# A nanobody against an Oceanospirillales antibiotic biosynthesis monooxygenase

Target monooxygenase: MYVVIFTANIKELDQHYISLADTLRQRAIEIYGCTEFISTSQSKREVALSYWPSLESIKRWKADELHLEAQELGKLSWYRGYRVQVCEVLHSYSD

Starting nanobody, numbered sequentially: EVQLVESGGGVVQPGGSLRLSCVASRISKSIKMLAWYRQTPGNQRDWLATILRGGYKLYADSVKGRFTVSRDNAKNTVYLQMNSLRPEDTALYYCRDFKYGYWGQGTLVTVSS

Predicted starting complex, target first:
């Protein structure tokens, strides 16, 4: 199990951003095998966590044309900067 | 160096249709990622629709099902087909190029009975 951690410093967000982000979330889950997608924001900082069964599913997602175009739009319109980390979940438990 | 020119605005009755065009004025550049916006007096511009390089289309909820964005690469033109127009669609309509950040000057659409 892998988690992709996306962290961004917000420049400006609008309805266009929200619509594209929701489309990407649904696409990651429905087409690329993302098992869970959680996002939150505070004080112009956004954090999104996505969970993936394999590095290969993440690789396919990263190559998705809509995802690539959205990253370009984010750089141009909505983010001052962002960071992506791909992490392996070594241990997990829940209540 | 790239100019965007909107056209096709006019006066139409409620329920009517119009097609707006956005043309890039410099032939050496092509429109790849373009969005339509509209603005009423005293308000900020509202996003309506986007067409991306791969042809993927996005719509604001307020226009989904009524408006359709499309592109003709041979003419370097992006269109907004507006159907089932309502008085609240009355606005100045703009196109925007996201890669270079250009805006057109706008075309006026008036929907009145």
């Amino acid at each position: 199990m892998y988690v992709v951690i996306f962290t961004a410093n917000i420049k400006e967000l609008d309805q266009h951003y929200i619509s594209l982000a929701d489309t990407l979330r649904q696409r990651a889950i429905e087409i690329y095998g993302c098992t869970e997608f959680i996002s939150t924001s505070q004080s112009k900082r956004e954090v999104a966590l996505s969970y993936w069964p394999s590095l290969e599913s993440i690789k396919r997602w990263k190559a998705d044309e809509l995802h690539l175009e959205a990253q370009e739009l984010g750089k141009l319109s909505w983010y001052r900067g962002y960071r992506v980390q791909v992490c392996e979940v070594l241990h997990s438990y829940s209540d | 160096e790239v100019q965007l020119v909107e056209s096709g605005g006019g006066v139409v009755q409620p329920g009517g249709s119009l097609r707006l065009s956005c043309v890039a004025s410099r032939i050496s550049k092509s429109i790849k990622m373009l969005a339509w916006y509209r603005q009423t007096p005293g308000n900020q511009r509202d996003w309506l629709a986007t067409i991306l390089r791969g042809g993927y289309k996005l719509y604001a909820d307020s226009v989904k099902g009524r408006f359709t964005v499309s592109r003709d690469n041979a003419k370097n033109t992006v269109y907004l087909q507006m159907n089932s127009l309502r008085p609240e669609d009355t606005a100045l309509y703009y196109c925007r190029d996201f890669k270079y950040g250009y805006w057109g000057q706008g075309t006026l659409v008036t929907v009145s009975s």

All structures and binding effects described here came from computation rather than experiment.

## Y56->F and L58->N

The first mutant paired two CDR2 swaps, Y56->F and L58->N. The binder's Y56 had rested against target T23 and L66, and its L58 against target L20. With both introduced, predicted binding was greatly weakened, and the starting design remained the incumbent. The complex could not be modelled reliably, so there were no contacts to explain the loss.

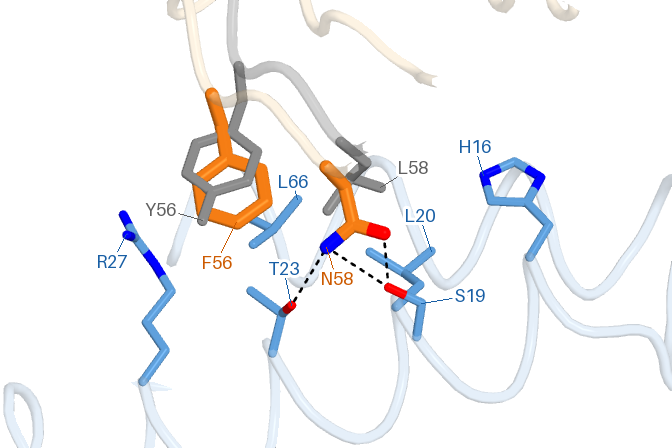
L58->N and Y56->F near target L20, T23 and L66, with old side chains gray, new ones orange and target residues blue. Here and below, any dashes link polar atoms that lie close in one sampled model; the discussion ignores those that don't recur across predictions.

## M33->R, R53->G and Y56->F

Next, Y56->F came with M33->R in CDR1 and R53->G in CDR2. M33 had touched target E72 and L73, while R53 formed salt bridges with E69 and E72. The binder was predicted to bind much like the incumbent, which stayed. R33 bridged to target E69, G53 retained only the backbone hydrogen bond to it, and F56 traded T23 for E65. The binder's G54 lost its own bond to E69. Gains and losses may have cancelled.

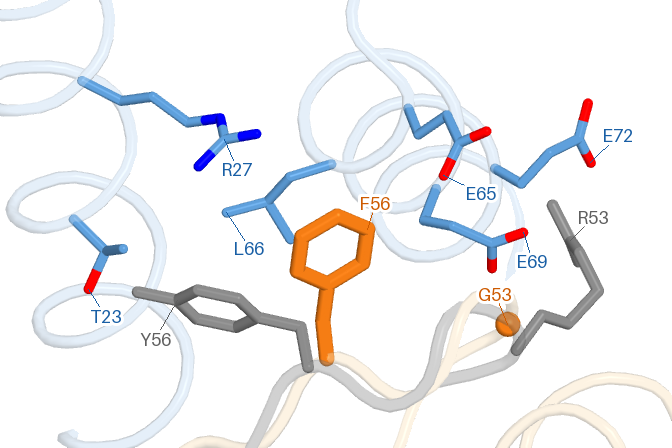
Y56->F and R53->G with target T23, E65, L66, E69 and E72.

## R53->G and F98->L

Here R53->G again removed the arginine facing target E69 and E72, while F98->L replaced a CDR3 ring lying against target H16 and L73. The modelled complex was tighter, and this mutant became the incumbent. G53 kept the backbone hydrogen bond to E69, and L98 touched only L73. Shedding contacts does not explain a gain, and neither swap can be credited separately.

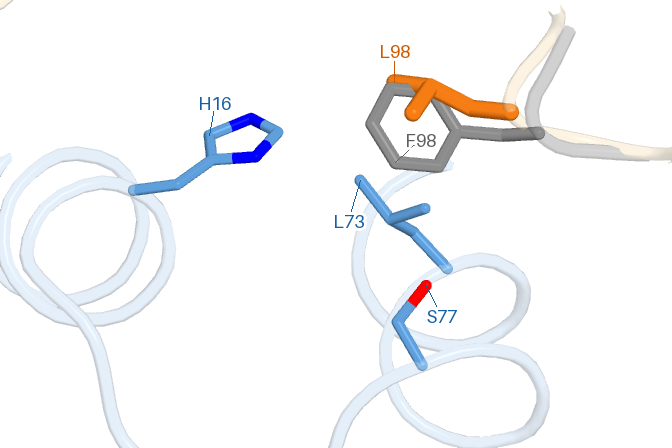
F98->L with target H16, L73 and S77.

## L58->V

L58->V shortened the CDR2 side chain that met target L20. Predicted binding worsened, and leucine was kept. Valine still reached L20 and also touched S19, but its shorter, beta-branched shape probably fitted this helical surface less well.

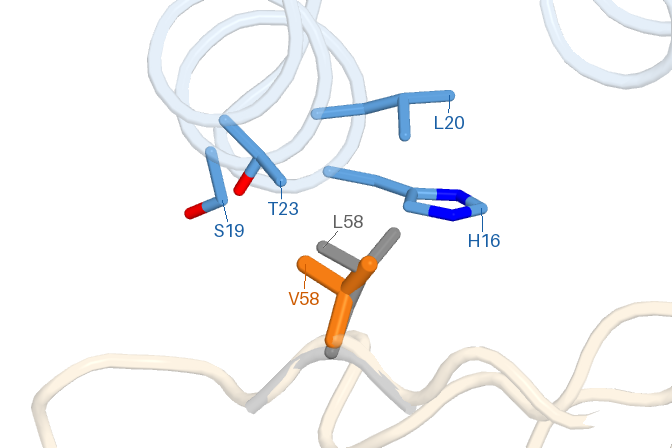
L58->V with target H16, S19, L20 and T23.

## G53->R, G54->R and K99->L

G53->R and G54->R replaced the CDR2 glycines whose backbones bonded to target E69, and K99->L removed a CDR3 lysine paired with target E72. The mutant was predicted to bind more loosely and was dropped. R53 formed a salt bridge with E72 and R54 with E65, while L99 merely leaned on E72. Extra charge pairs evidently did not ensure a gain, perhaps because exposed ones barely repay the cost of displacing water.

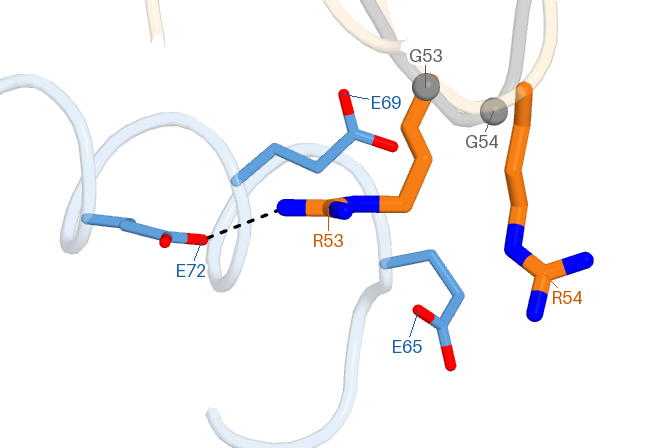
G54->R and G53->R with target E65, E69 and E72.

## M33->R, G54->R and K99->M

This mutant combined M33->R, G54->R and K99->M. M33 had touched target E72, K99 had formed a salt bridge with it, and G54 had bonded to E69. Predicted binding was much weaker, leaving the incumbent in place. The arginines paired with target E69 and E65, M99 shifted to L76, and the binder's Y37 gained a hydrogen bond to D14. None of the new side chains engaged E72, which may have contributed.

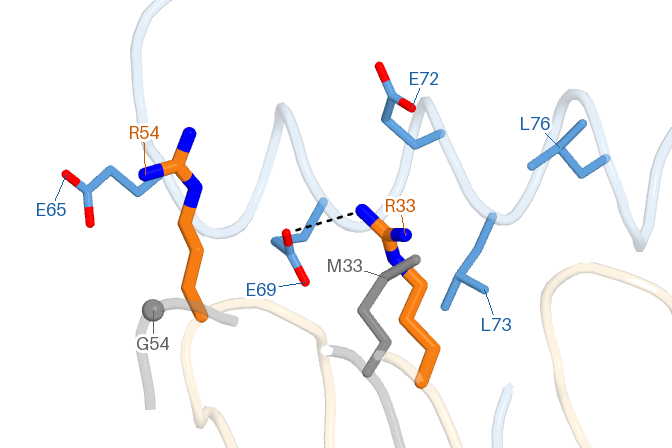
M33->R and G54->R with target E65, E69, E72 and L73.

## G54->R, Y56->D and K99->R

G54->R, Y56->D and K99->R altered the residues meeting target E69, L66 and E72, respectively. The result was a far weaker predicted binder, and it was discarded. R54 again paired with E65, but D56 brought a negative charge close to E69, and R99 only grazed E72 and L76. Repulsion and the lost lysine salt bridge were both plausible causes.

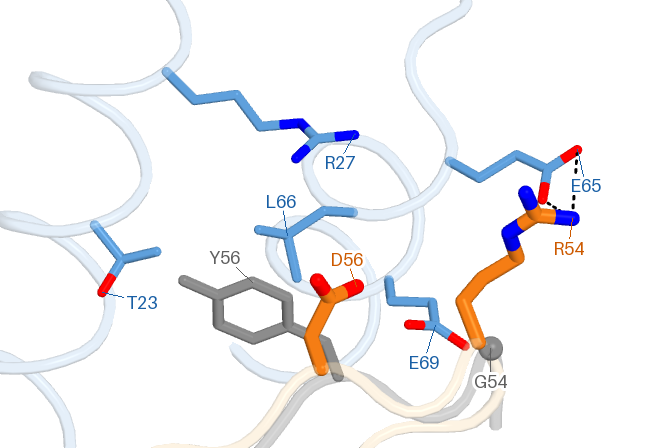
G54->R and Y56->D with target T23, E65, L66 and E69.

## T50->I, L52->I and G54->A

T50->I, L52->I and G54->A all fell in CDR2. T50 had hydrogen-bonded to target H16, L52 had lain against E69, and G54 had bonded to E69 through its backbone. The computed complex was far less tight than the incumbent's, so none was retained. No dependable binding geometry emerged. Isoleucine cannot make threonine's side-chain hydrogen bond, but any of the swaps could have been responsible.

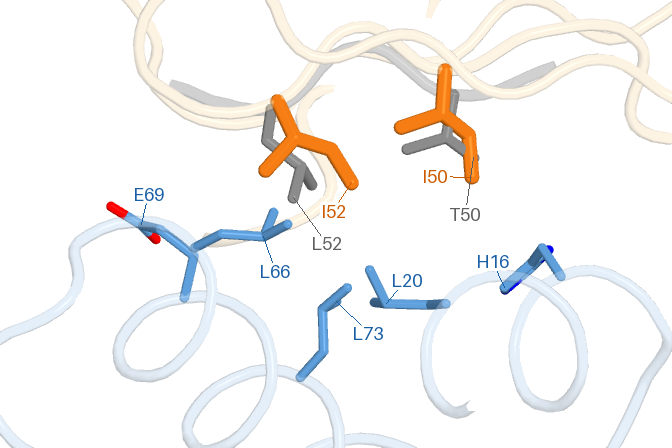
L52->I and T50->I with target H16, L20, E69 and L73.

## K29->F, L52->Y and G54->R

K29->F changed a CDR1 residue with no consistent target contact, while L52->Y and G54->R changed two that met target E69. Predicted binding improved, and all three passed into the new incumbent. Y52 hydrogen-bonded to target H16 and nestled among L20, L66, E69 and L73. R54 paired with E65 but lost the backbone bond, and F29 stayed clear of the target. The tyrosine, spanning helical residues distant in sequence, was the likeliest source of the gain, although it was not tested alone.

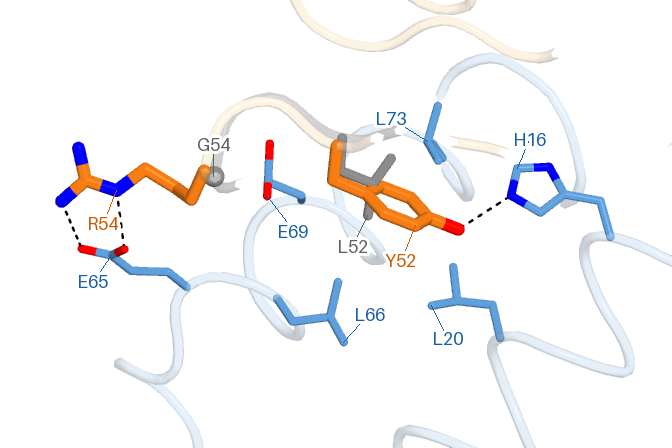
L52->Y and G54->R with target H16, L20, E65, L66, E69 and L73.

## R54->G

R54->G removed the arginine that touched target E65 and formed a salt bridge with it. The mutant was predicted to bind more tightly and became the incumbent. Glycine recovered the backbone hydrogen bond to E69, suggesting that a close main-chain approach was worth more than the charge pair. The previous mutant had apparently gained despite its arginine.

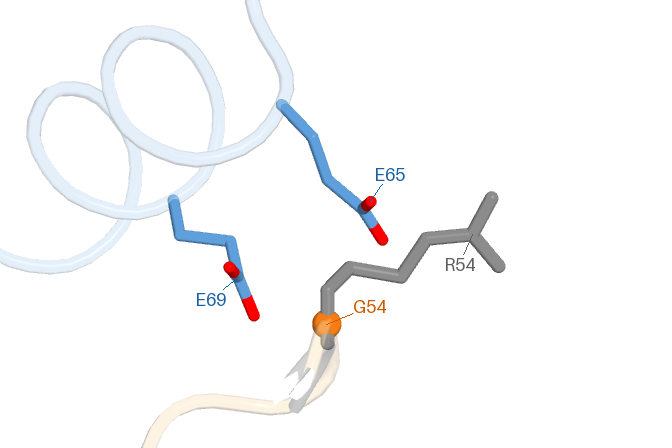
R54->G with target E65 and E69.

## Y56->I

Y56->I replaced the ring lying across target T23 and L66. Predicted binding was weakened, and tyrosine stayed. I56 reached only L66, the binder's L58 picked up T23, and the G54 backbone bond moved from target E69 to E65. The broad ring had probably helped hold the loop in register.

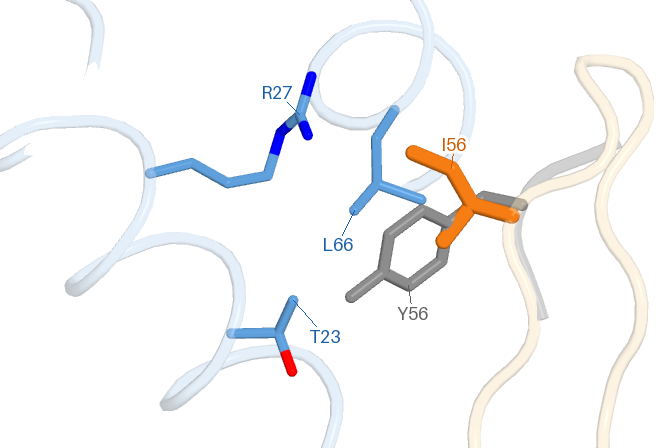
Y56->I with target T23, R27 and L66.

## Y56->F and L58->Q

Y56->F took the hydroxyl from that same ring, and L58->Q put an amide where leucine had met target S19 and L20. The binder came out weaker in prediction, and both swaps were dropped. F56 lost T23, while Q58 hydrogen-bonded to S19 and T23 and still touched L20. The new polar bonds may not have made up for poorer nonpolar packing.

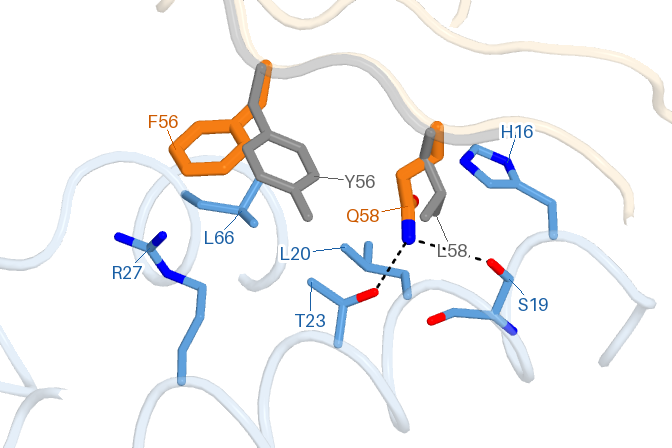
L58->Q and Y56->F with target S19, L20, T23 and L66.

## L58->M

L58->M offered target S19 and L20 a longer, unbranched side chain in place of leucine. The modelled complex was less tight, and the incumbent stood. Methionine kept both contacts and extended to T23, so lost contacts were not the explanation. As with valine, shape may have mattered more than reach.

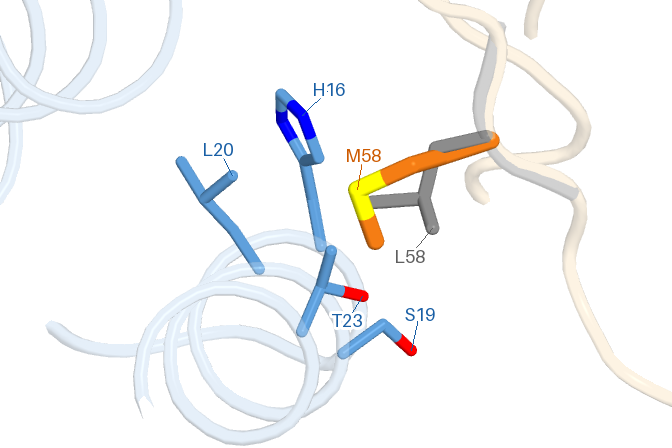
L58->M with target S19, L20 and T23.

## G54->L

G54->L added a bulky hydrophobic group to the glycine bonded to target E69. Predicted binding worsened, so glycine remained. L54 leaned on E65 and lost the backbone bond, and the binder's Y52 slipped off target L73. Like arginine, leucine seemed to keep the loop from seating closely.

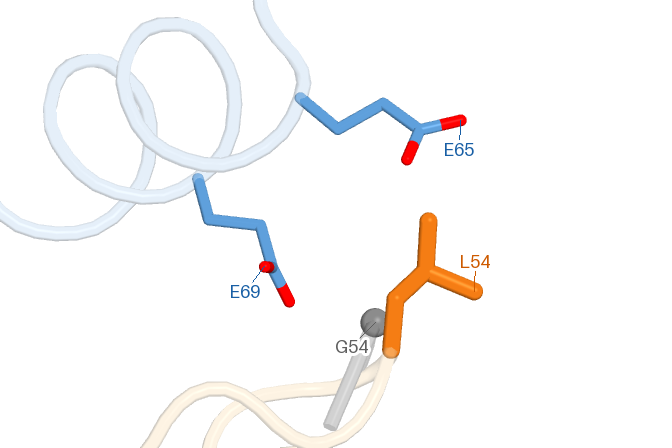
G54->L with target E65 and E69.

## T50->S

T50->S trimmed a methyl group from the threonine that both pressed against target H16 and hydrogen-bonded to it. The mutant was predicted to bind more loosely and was set aside. Serine kept the hydrogen bond but not the packing. The binder's L98 now touched H16, and its Y52 lost E69. The methyl probably helped brace this part of the interface.

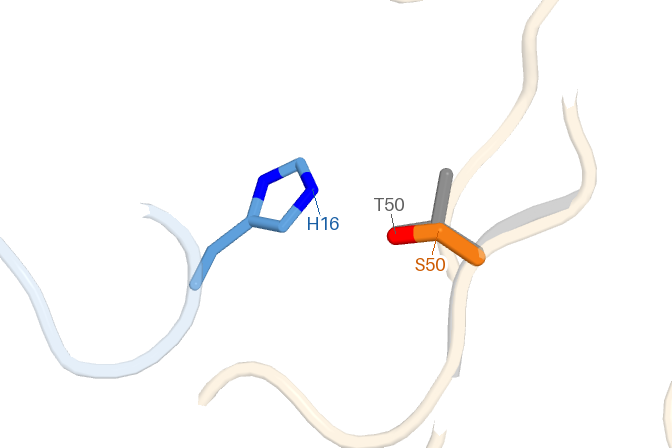
T50->S with target H16.

## M33->Y

M33->Y placed a ring where the CDR1 methionine had contacted target E69, E72 and L73. Predicted binding was essentially unchanged, and methionine was retained. Y33 kept those contacts and added a hydrogen bond to E72. The binder's K32 gained a salt bridge to E72 and its K99 reached L76, while its Y52 traded packing against E69 for H16. The rearrangement apparently brought no net benefit.

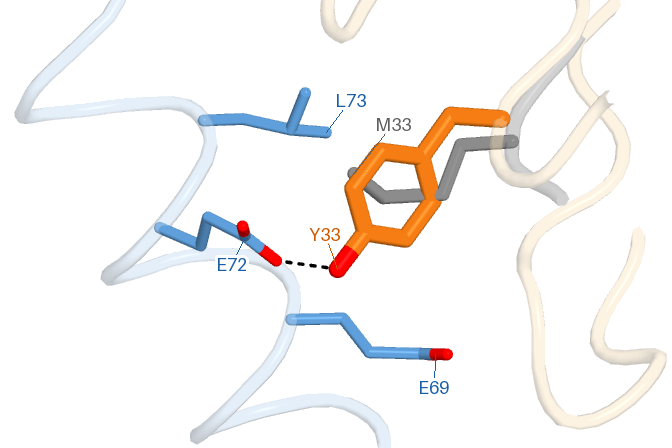
M33->Y with target E69, E72 and L73.

## The resulting design

The best design overall was the R54->G mutant, which differed from the start by K29->F, L52->Y, R53->G and F98->L. It was predicted to bind far better than the starting nanobody, with a confidently modelled interface.

Final sequence: EVQLVESGGGVVQPGGSLRLSCVASRISFSIKMLAWYRQTPGNQRDWLATIYGGGYKLYADSVKGRFTVSRDNAKNTVYLQMNSLRPEDTALYYCRDLKYGYWGQGTLVTVSS

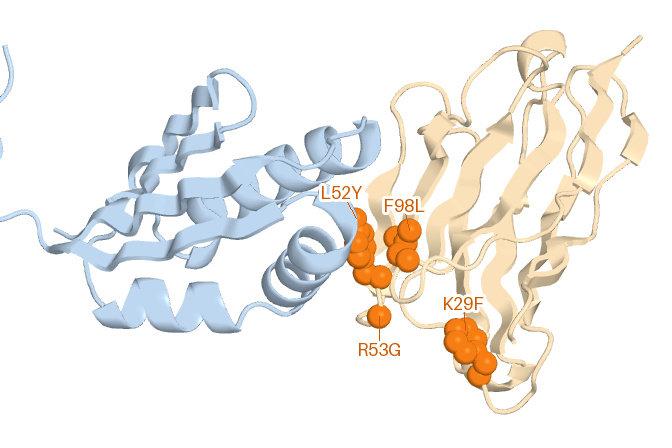
The whole final complex, with the target pale blue, the binder pale orange and side chains that differ from the start as orange spheres.

## What this target wants

The predictions favored a closely fitted CDR2 across the target's helices. At its center, binder Y52 supplied a ring for target L20, L66 and L73 and a hydrogen bond to H16. Binder T50 appeared to need both its hydroxyl and its methyl against H16. Position 56 did best with an aromatic ring over target L66, and position 58 with leucine against S19 and L20. Glycines at 53 and 54 offered their backbones to target E69, with the clearer evidence at 54.

Around this core, framework W47, which was never varied, covered target Q15, H16 and S19. Binder L98 met target L73, and position 33 accepted methionine or tyrosine. Binder K99 paired with target E72, and every mutant replacing it was predicted to be weaker, though all carried other swaps.

The predictions argued against bulk at binder position 54, a smaller or acidic residue at 56, and departures from leucine at 58. Adding arginines simply to pair with the target's glutamates brought no dependable gain, and close fit appeared to matter more.